# Side-chain replacements in a minibinder against PSP-I

The site on major seminal plasma glycoprotein PSP-I, from Artiodactyla, posed a mixed chemical problem. Its strands and loops set leucine, isoleucine and tyrosine beside serines and charged residues, so a helical binder had to cover greasy surface without stranding polar groups.

Target sequence: MKLGSAIPWALLFSTATLISTGWGLDYHACGGRLTDDYGTIFTYKGPKTECVWTLQVDPKYKLLVSIPTLNLTCGKEYVEILEGAPGSKSLGKFCEGLSILNRGSSGMTVKYKRDSGHPASPYEIIFLRDSQG

Starting binder, 85 residues: DEKELEKIFQIIQLVIKIIDKEFKHDSPDTIENLKLLLEILEKYIKEFAKLIKKNKADKKFKKKLKKVKKKLKKLKKEVKKMENQ

The predicted pose of the binder on its target:
């Protein structure tokens, strides 16, 4: 069958990466610069042991980072939340807890780290712009 | 713009999700956390309503607005109830 409009496997793959399915809502990669106004960072399942997400919204807003429930292996894994860019004030290192809720600047940093050889525990980290008026 | 309205609605749903989970956490900070989240929720619902009116938005967004306003009213009552215990 000969279709002049048939898309090669490579183009279908590229087209899929241009579609924002879960892009602004769900993040599964290890780190990156996230500029959406909201989203959820899920457990990275690959081999990297340290992930750094830099979150940035319009400077007229602030960010809220929420981890409603965190159940990592203490001493082996943690999430760290910074008030601003990398190198800014740490709001805490967390391995477990309820209602982890941190308000920061328009550019916050979230870090996940685990010991080499320790599998990643599930986590779900929510961020959203704060409606500052 | 329909995309901005959908974005704001998604943020509202995320804030409600966080609030609903916070109600299950009976911690010393729960009431203070809920008050902060309700303030954020209320500001976003007001922004949503403003944009719906300004853009003469579709009936679906007006229905969504009515639903989230009702939820906000319920959540405020629940927090007041907790505060008075």
């Amino acid at each position: 069958m000969k279709l002049g409009s048939a898309i090669p496997w490579a183009l279908l793959f590229s087209t899929a990466t241009l579609i924002s399915t879960g892009w602004g809502l769900d993040y599964h990669a290890c780190g990156g610069r996230l500029t959406d106004d909201y989203g959820t960072i899920f457990t990275y399942k690959g081999p990297k042991t340290e992930c750094v997400w830099t979150l940035q919204v319009d400077p007229k807003y602030k960010l809220l980072v929420s981890i409603p429930t965190l159940n990592l292996t203490c001493g082996k894994e943690y999430v760290e939340i910074l008030e601003g860019a990398p190198g800014s004030k740490s709001l805490g290192k967390f391995c477990e807890g309820l209602s982890i809720l941190n308000r920061g600047s328009s550019g916050m940093t979230v870090k996940y780290k685990r010991d080499s050889g320790h599998p990643a525990s599930p986590y779900e980290i929510i961020f959203l712009r704060d409606s500052q008026g | 713009d329909e995309k901005e309205l959908e974005k704001i609605f998604q943020i509202i749903q995320l804030v409600i999700k966080i609030i609903d989970k916070e109600f299950k956490h009976d911690s010393p900070d729960t009431i203070e956390n809920l008050k902060l989240l309700l303030e954020i929720l209320e500001k976003y619902i007001k922004e949503f309503a403003k944009l719906i009116k300004k853009n003469k938005a579709d009936k679906k967004f007006k229905k969504k607005l009515k639903k989230v306003k009702k939820k906000l009213k319920k959540l405020k009552k629940e927090v007041k109830k907790m505060e008075n215990q």

Structures and outcomes alike were computed rather than measured, with each effect judged by comparing how predicted interfaces scored. Each round altered the binder's running best, initially the starting design, and was compared with it.

## Round 1: L to R at position 37, Y to F at position 44

Together these replacements scored far below the starting design, and no reliable pose emerged. Binder L37 had rested on target L101, while Y44 had hydrogen-bonded to target R129. Adding charge at a greasy contact or removing the hydroxyl could each have been costly.

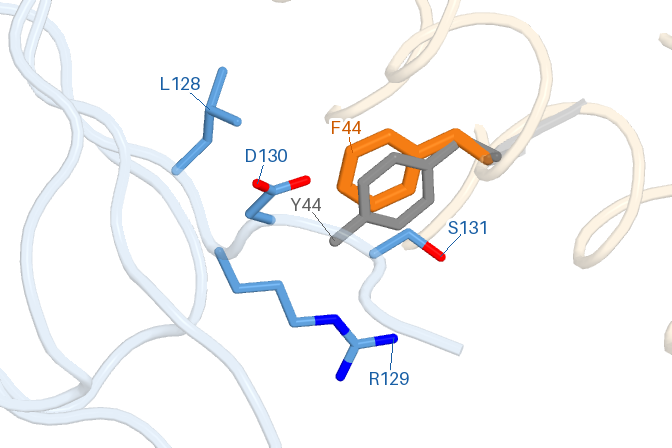
Y to F at position 44, overlaid on the earlier pose near target R129, D130 and S131, with the old side chain gray, the new orange and target residues blue. Dashes in these pictures mark polar contacts in a single prediction; a bond that most other predictions lack is treated as absent in the text.

## Round 2: H to Y at position 25

Predicted affinity rose, making this the running best. The loop histidine had touched target P68, L98 and S99, hydrogen-bonding to the serine, whereas tyrosine lay against T69 and L98. Binder S27 also reached target L98, and binder N33 bonded to the target's S99 backbone, so the benefit may have come from reseating the whole loop region.

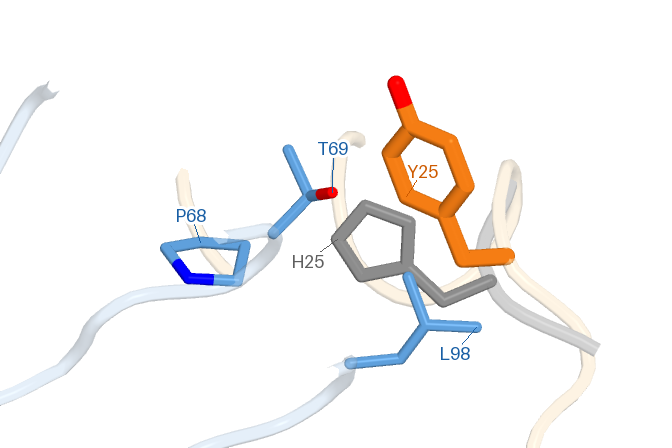
H to Y at position 25 near target P68, T69 and L98, with the old binder overlaid on the new pose.

## Round 3: K to Y at position 43

This replacement was predicted to weaken binding greatly. Tyrosine kept the lysine's contact with target S131 but lost its hydrogen bond to the G133 backbone. The pose moved, and binder E4 lost its salt bridge to target R129. A rigid ring may have fitted this polar edge poorly.

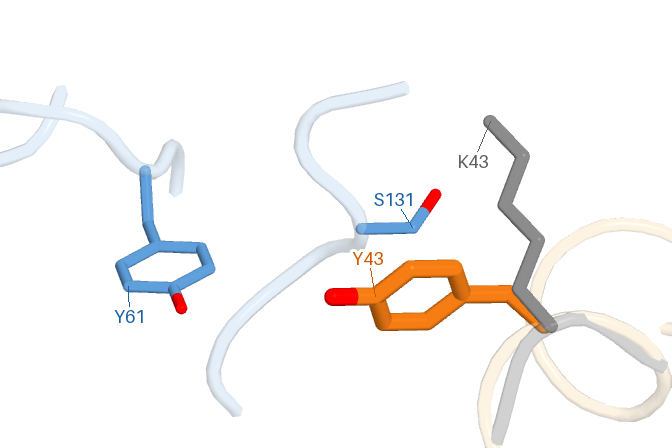
K to Y at position 43 near target Y61 and S131, with the old binder overlaid on the new pose.

## Round 4: E to D at position 4, N to W at position 33

The pair scored far below the running best and could not be placed with confidence. A shorter acid might have fallen short of target R129, or tryptophan might have crowded the spot where asparagine met target S99 and L101.

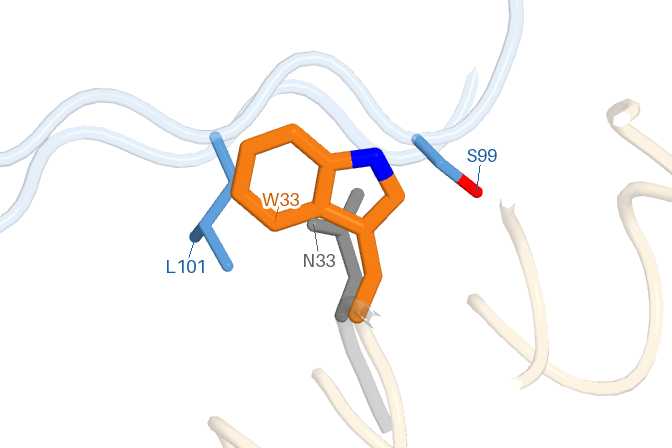
N to W at position 33, overlaid on the earlier pose near target S99 and L101.

## Round 5: L to V at position 14

Predicted affinity held about level, and leucine stayed. It had touched target W23, Y38, I126 and L128, while valine reached only Y38 in a shifted pose. The contacts did not explain why that loss cost so little.

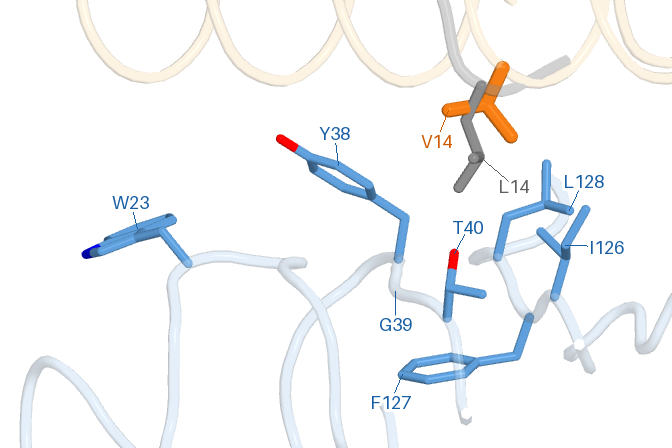
L to V at position 14 near target W23, Y38, I126 and L128.

## Round 6: L to I at position 36, Y to Q at position 44

These replacements were predicted to strengthen binding, and both were carried forward. Isoleucine kept the leucine's contact with target L101 and added R103. Glutamine gave up the tyrosine's packing and its bond to the target's D130 backbone, but still bonded to the R129 backbone and gained a hydrogen bond to S131. As the pose adjusted, binder I40 met target L64. A slimmer polar group may have suited this edge, though neither replacement was tested alone.

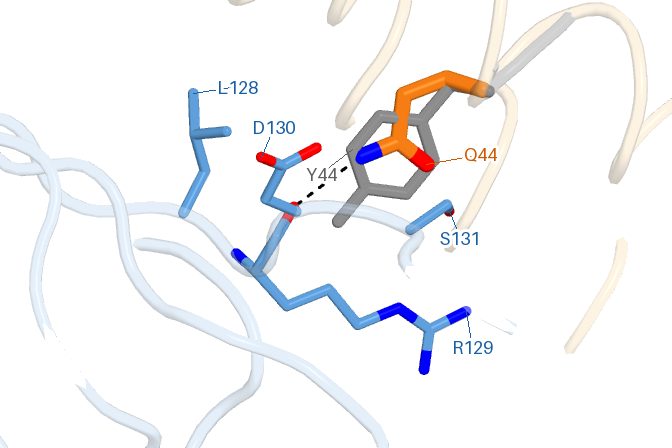
Y to Q at position 44 near target R129, D130 and S131, with the old binder overlaid on the new pose.

## Round 7: E to K at position 22, N to Y at position 33

Predicted affinity fell sharply. Lysine kept the glutamate's hydrogen bond to target S99 and added one to the P68 backbone, while tyrosine traded the asparagine's S99 bonds for one to S66. The binder shifted, its L14 leaving target L128 and its I18 leaving S66. The new bonds apparently did not compensate.

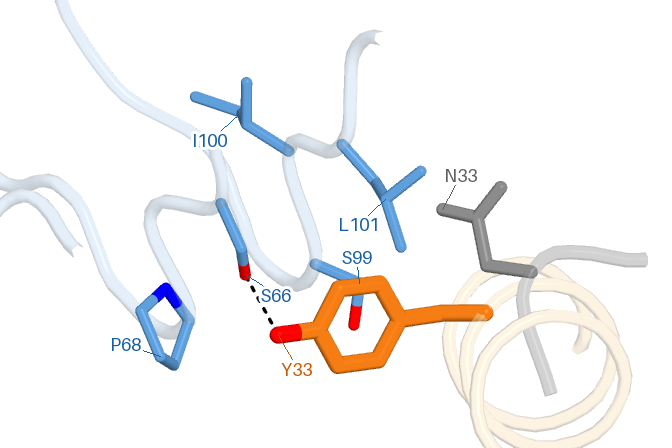
N to Y at position 33 near target S66, S99 and L101.

## Round 8: K to N at position 43

The variant scored about even with the running best and was not kept. Asparagine still touched target S131 and removed a positive charge near target R103. Any relief may have been offset by contacts lost as the pose moved, including binder I36 with target L101.

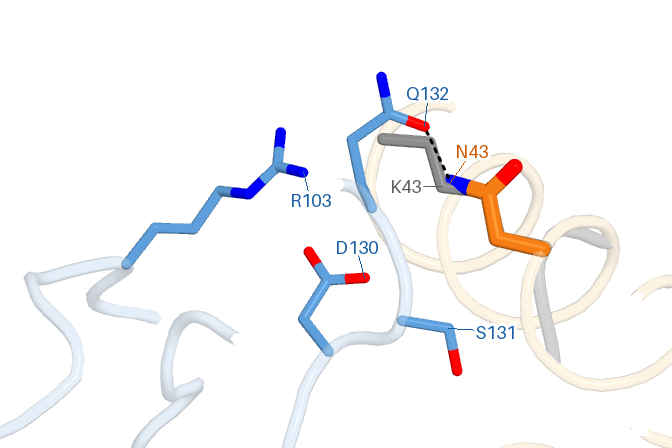
K to N at position 43 near target R103 and S131.

## Round 9: N to F at position 33

On its own, this replacement was predicted to weaken binding severely. Asparagine had hydrogen-bonded to both the backbone and side chain of target S99 while resting on L101. Phenylalanine, unable to form those bonds, merely leaned on S99 in a displaced pose. A need for a compact amide here would also fit the tryptophan and tyrosine variants.

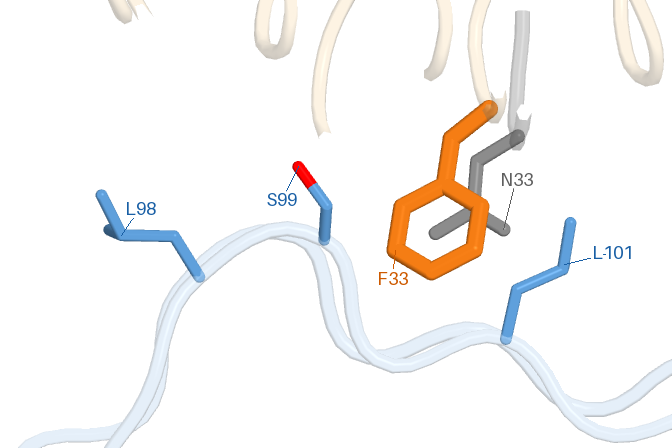
N to F at position 33 near target L98, S99 and L101.

## Round 10: L to Y at position 14, D to K at position 26, Q to D at position 85

This set scored below the running best. Tyrosine kept target Y38 and I126 but exchanged L128 for G39, and the binder moved, its N33 losing a bond to target S99. Positions 26 and 85 had no lasting target contact before or after, making the ring the likeliest, though unproven, cause.

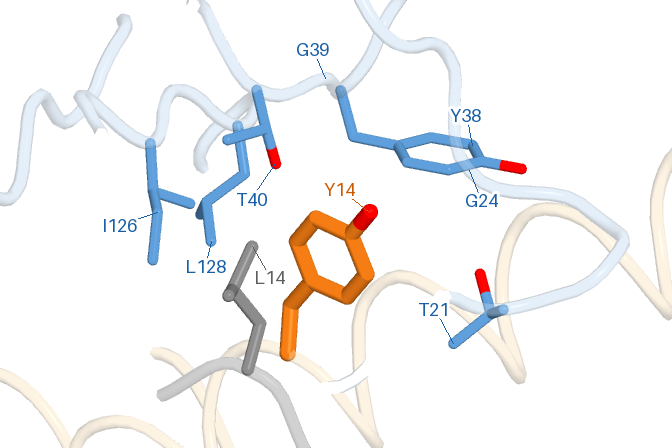
L to Y at position 14 near target Y38, G39, I126 and L128.

## Round 11: E to N at position 4, I to R at position 18, I to M at position 40

Predicted affinity fell steeply, leaving no dependable pose. The replacements removed the acid paired with target R129, put a charge where isoleucine had met S66 and I126, and lengthened the side chain facing L64, R103 and D130. Any of them could have contributed.

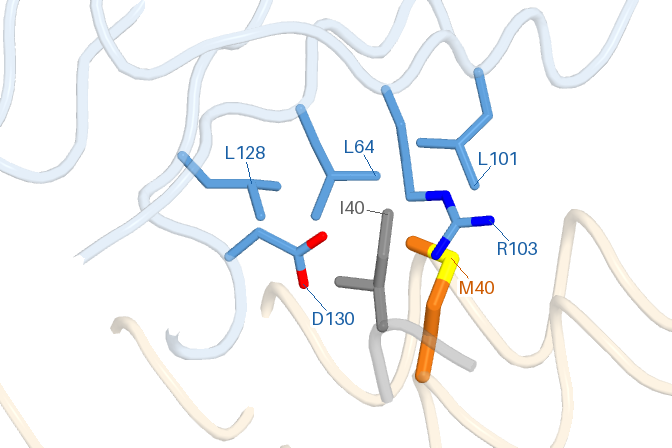
I to M at position 40 near target L64, R103 and D130.

## Round 12: L to N at position 14, F to I at position 23, N to E at position 33

The combination was predicted to weaken binding. In a shifted pose, binder N14 bonded to the target's W23 backbone but lost the leucine's nonpolar contacts. Binder E33 touched target S99 and L101 without the former hydrogen bonds, and position 23 stayed off the interface. Either loss could have mattered.

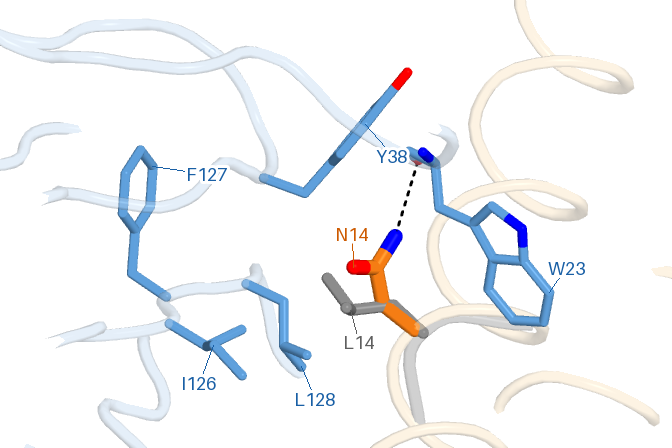
L to N at position 14 near target W23, Y38, I126 and L128.

## Round 13: K to R at position 21, E to D at position 22, L to F at position 37

The result scored below the running best. Arginine stayed on target P68 and added a salt bridge to E124, aspartate kept the S99 hydrogen bond with less packing, and phenylalanine reached L64 as well as L101. Binder I18 left target S66, but the contacts offered no clear explanation for the decline.

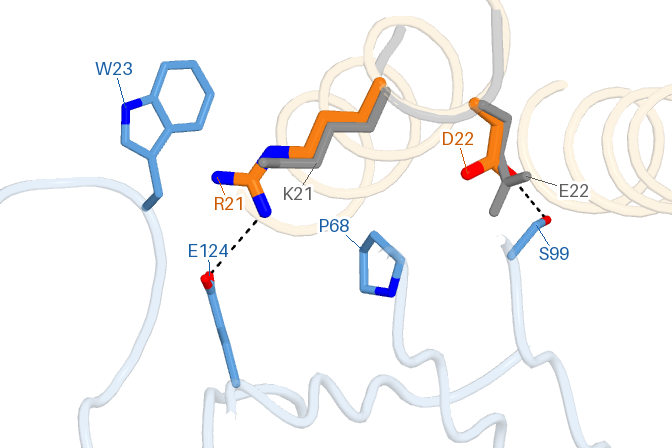
K to R at position 21 and E to D at position 22 near target P68, S99 and E124.

## Round 14: E to K at position 78

Predicted affinity barely moved, so glutamate stayed. On the third helix, it had only grazed target M1, and lysine found no steady partner.

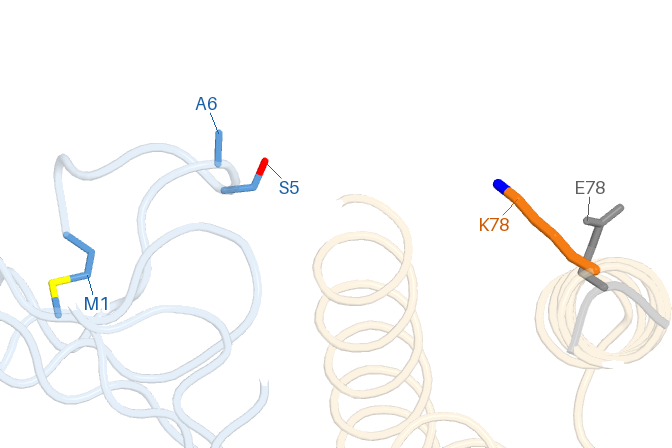
E to K at position 78 near target M1, S5 and A6.

## Round 15: K to E at position 3, I to T at position 8, K to E at position 74

These replacements scored roughly level with the running best and were dropped. Positions 3 and 74 never engaged the target consistently, and either residue at 8 only brushed target R129.

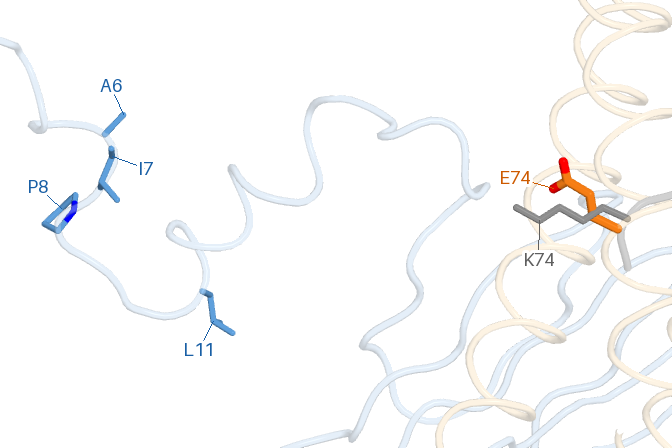
K to E at position 74 near target A6, I7, P8 and L11.

## Round 16: Q to T at position 13, E to Q at position 78

Predicted binding was essentially unchanged, and neither replacement was kept. The pose shifted, position 13 lost target L18 and position 78 lost its faint touch on M1, suggesting that these contacts mattered little.

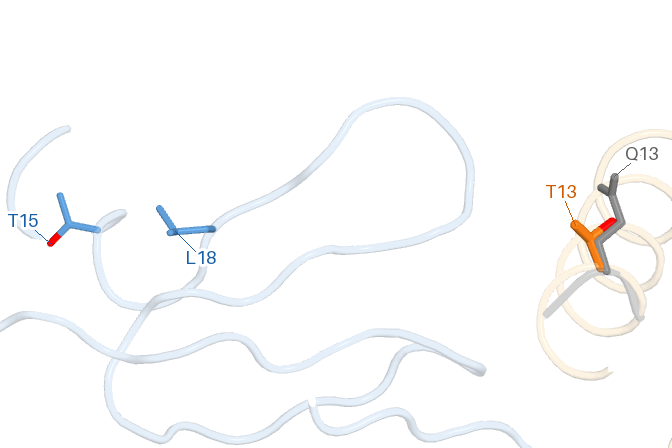
Q to T at position 13 near target T15 and L18.

## Round 17: K to R at position 71

This replacement left predicted affinity about the same and was set aside. It conserved the charge at a third-helix position where neither side chain held on to the target.

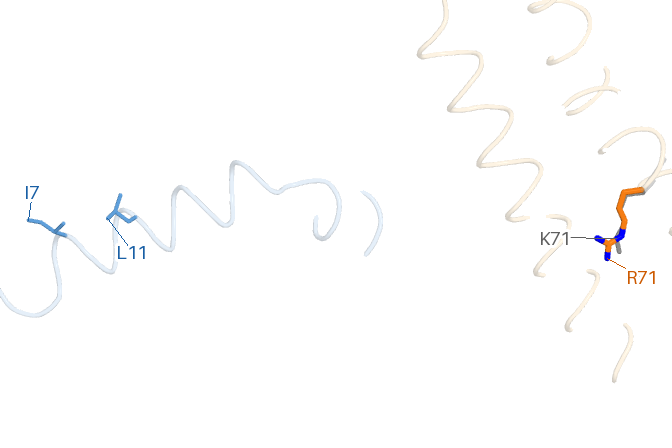
K to R at position 71 near target I7 and L11.

## Round 18: I to L at position 18, Y to M at position 25, I to V at position 40

Predicted affinity rose, and this became the running best. Leucine only skimmed target S66 and I126, where isoleucine had packed, along with P68 and L128. Methionine left target T69 to lie across P68, L98 and S99, while valine kept D130 but released L64 and R103. The pose shifted, bringing binder E47 against target Y61. Flexible methionine and smaller valine may have eased the fit, but their contributions could not be separated.

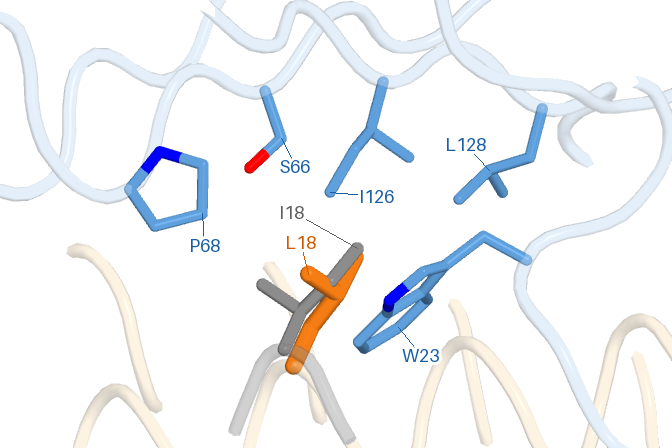
I to L at position 18 near target S66, P68, I126 and L128.

## The final design

The best design overall scored far above the start and had a confidently predicted interface. It carried L18, M25, I36, V40 and Q44.

Final sequence: DEKELEKIFQIIQLVIKLIDKEFKMDSPDTIENLKILLEVLEKQIKEFAKLIKKNKADKKFKKKLKKVKKKLKKLKKEVKKMENQ

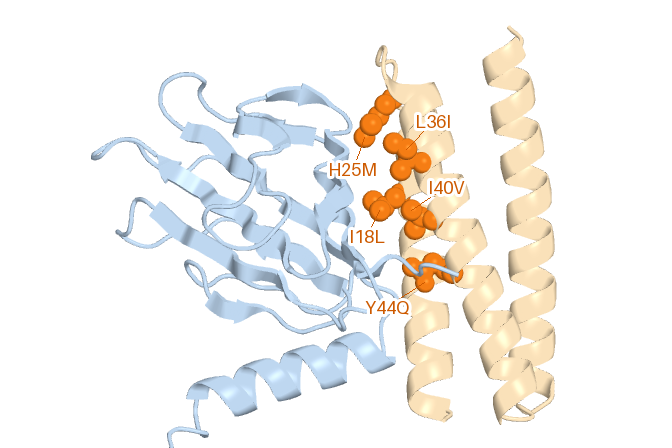
The final complex, with the target pale blue, the binder pale orange and side chains that differ from the start as orange spheres.

## What this target wants from a binder

The predictions favored an aliphatic center: binder I11, L14 and V15 over the target patch around Y38, I126 and L128, and binder I36 and L37 on target L101. Position 14 tolerated valine. In the loop, tyrosine at 25 scored above histidine beside target L98, and methionine served there in the best design.

Around that center, the models favored polar partners. Binder N33 had the clearest support, bonding to target S99 alongside binder E22. Binder Q44 and E47 bonded to target S131, while binder E4, K7 and E39 paired with target R129, D37 and R103, respectively.

The predictions argued most directly against aromatic rings at 33 and 43. Arginine at 18 or 37, tyrosine or asparagine at 14, and replacing E4 were also suspect, though tested only in combinations. Third-helix replacements offered no predicted gain, and new hydrogen bonds or salt bridges did not guarantee one.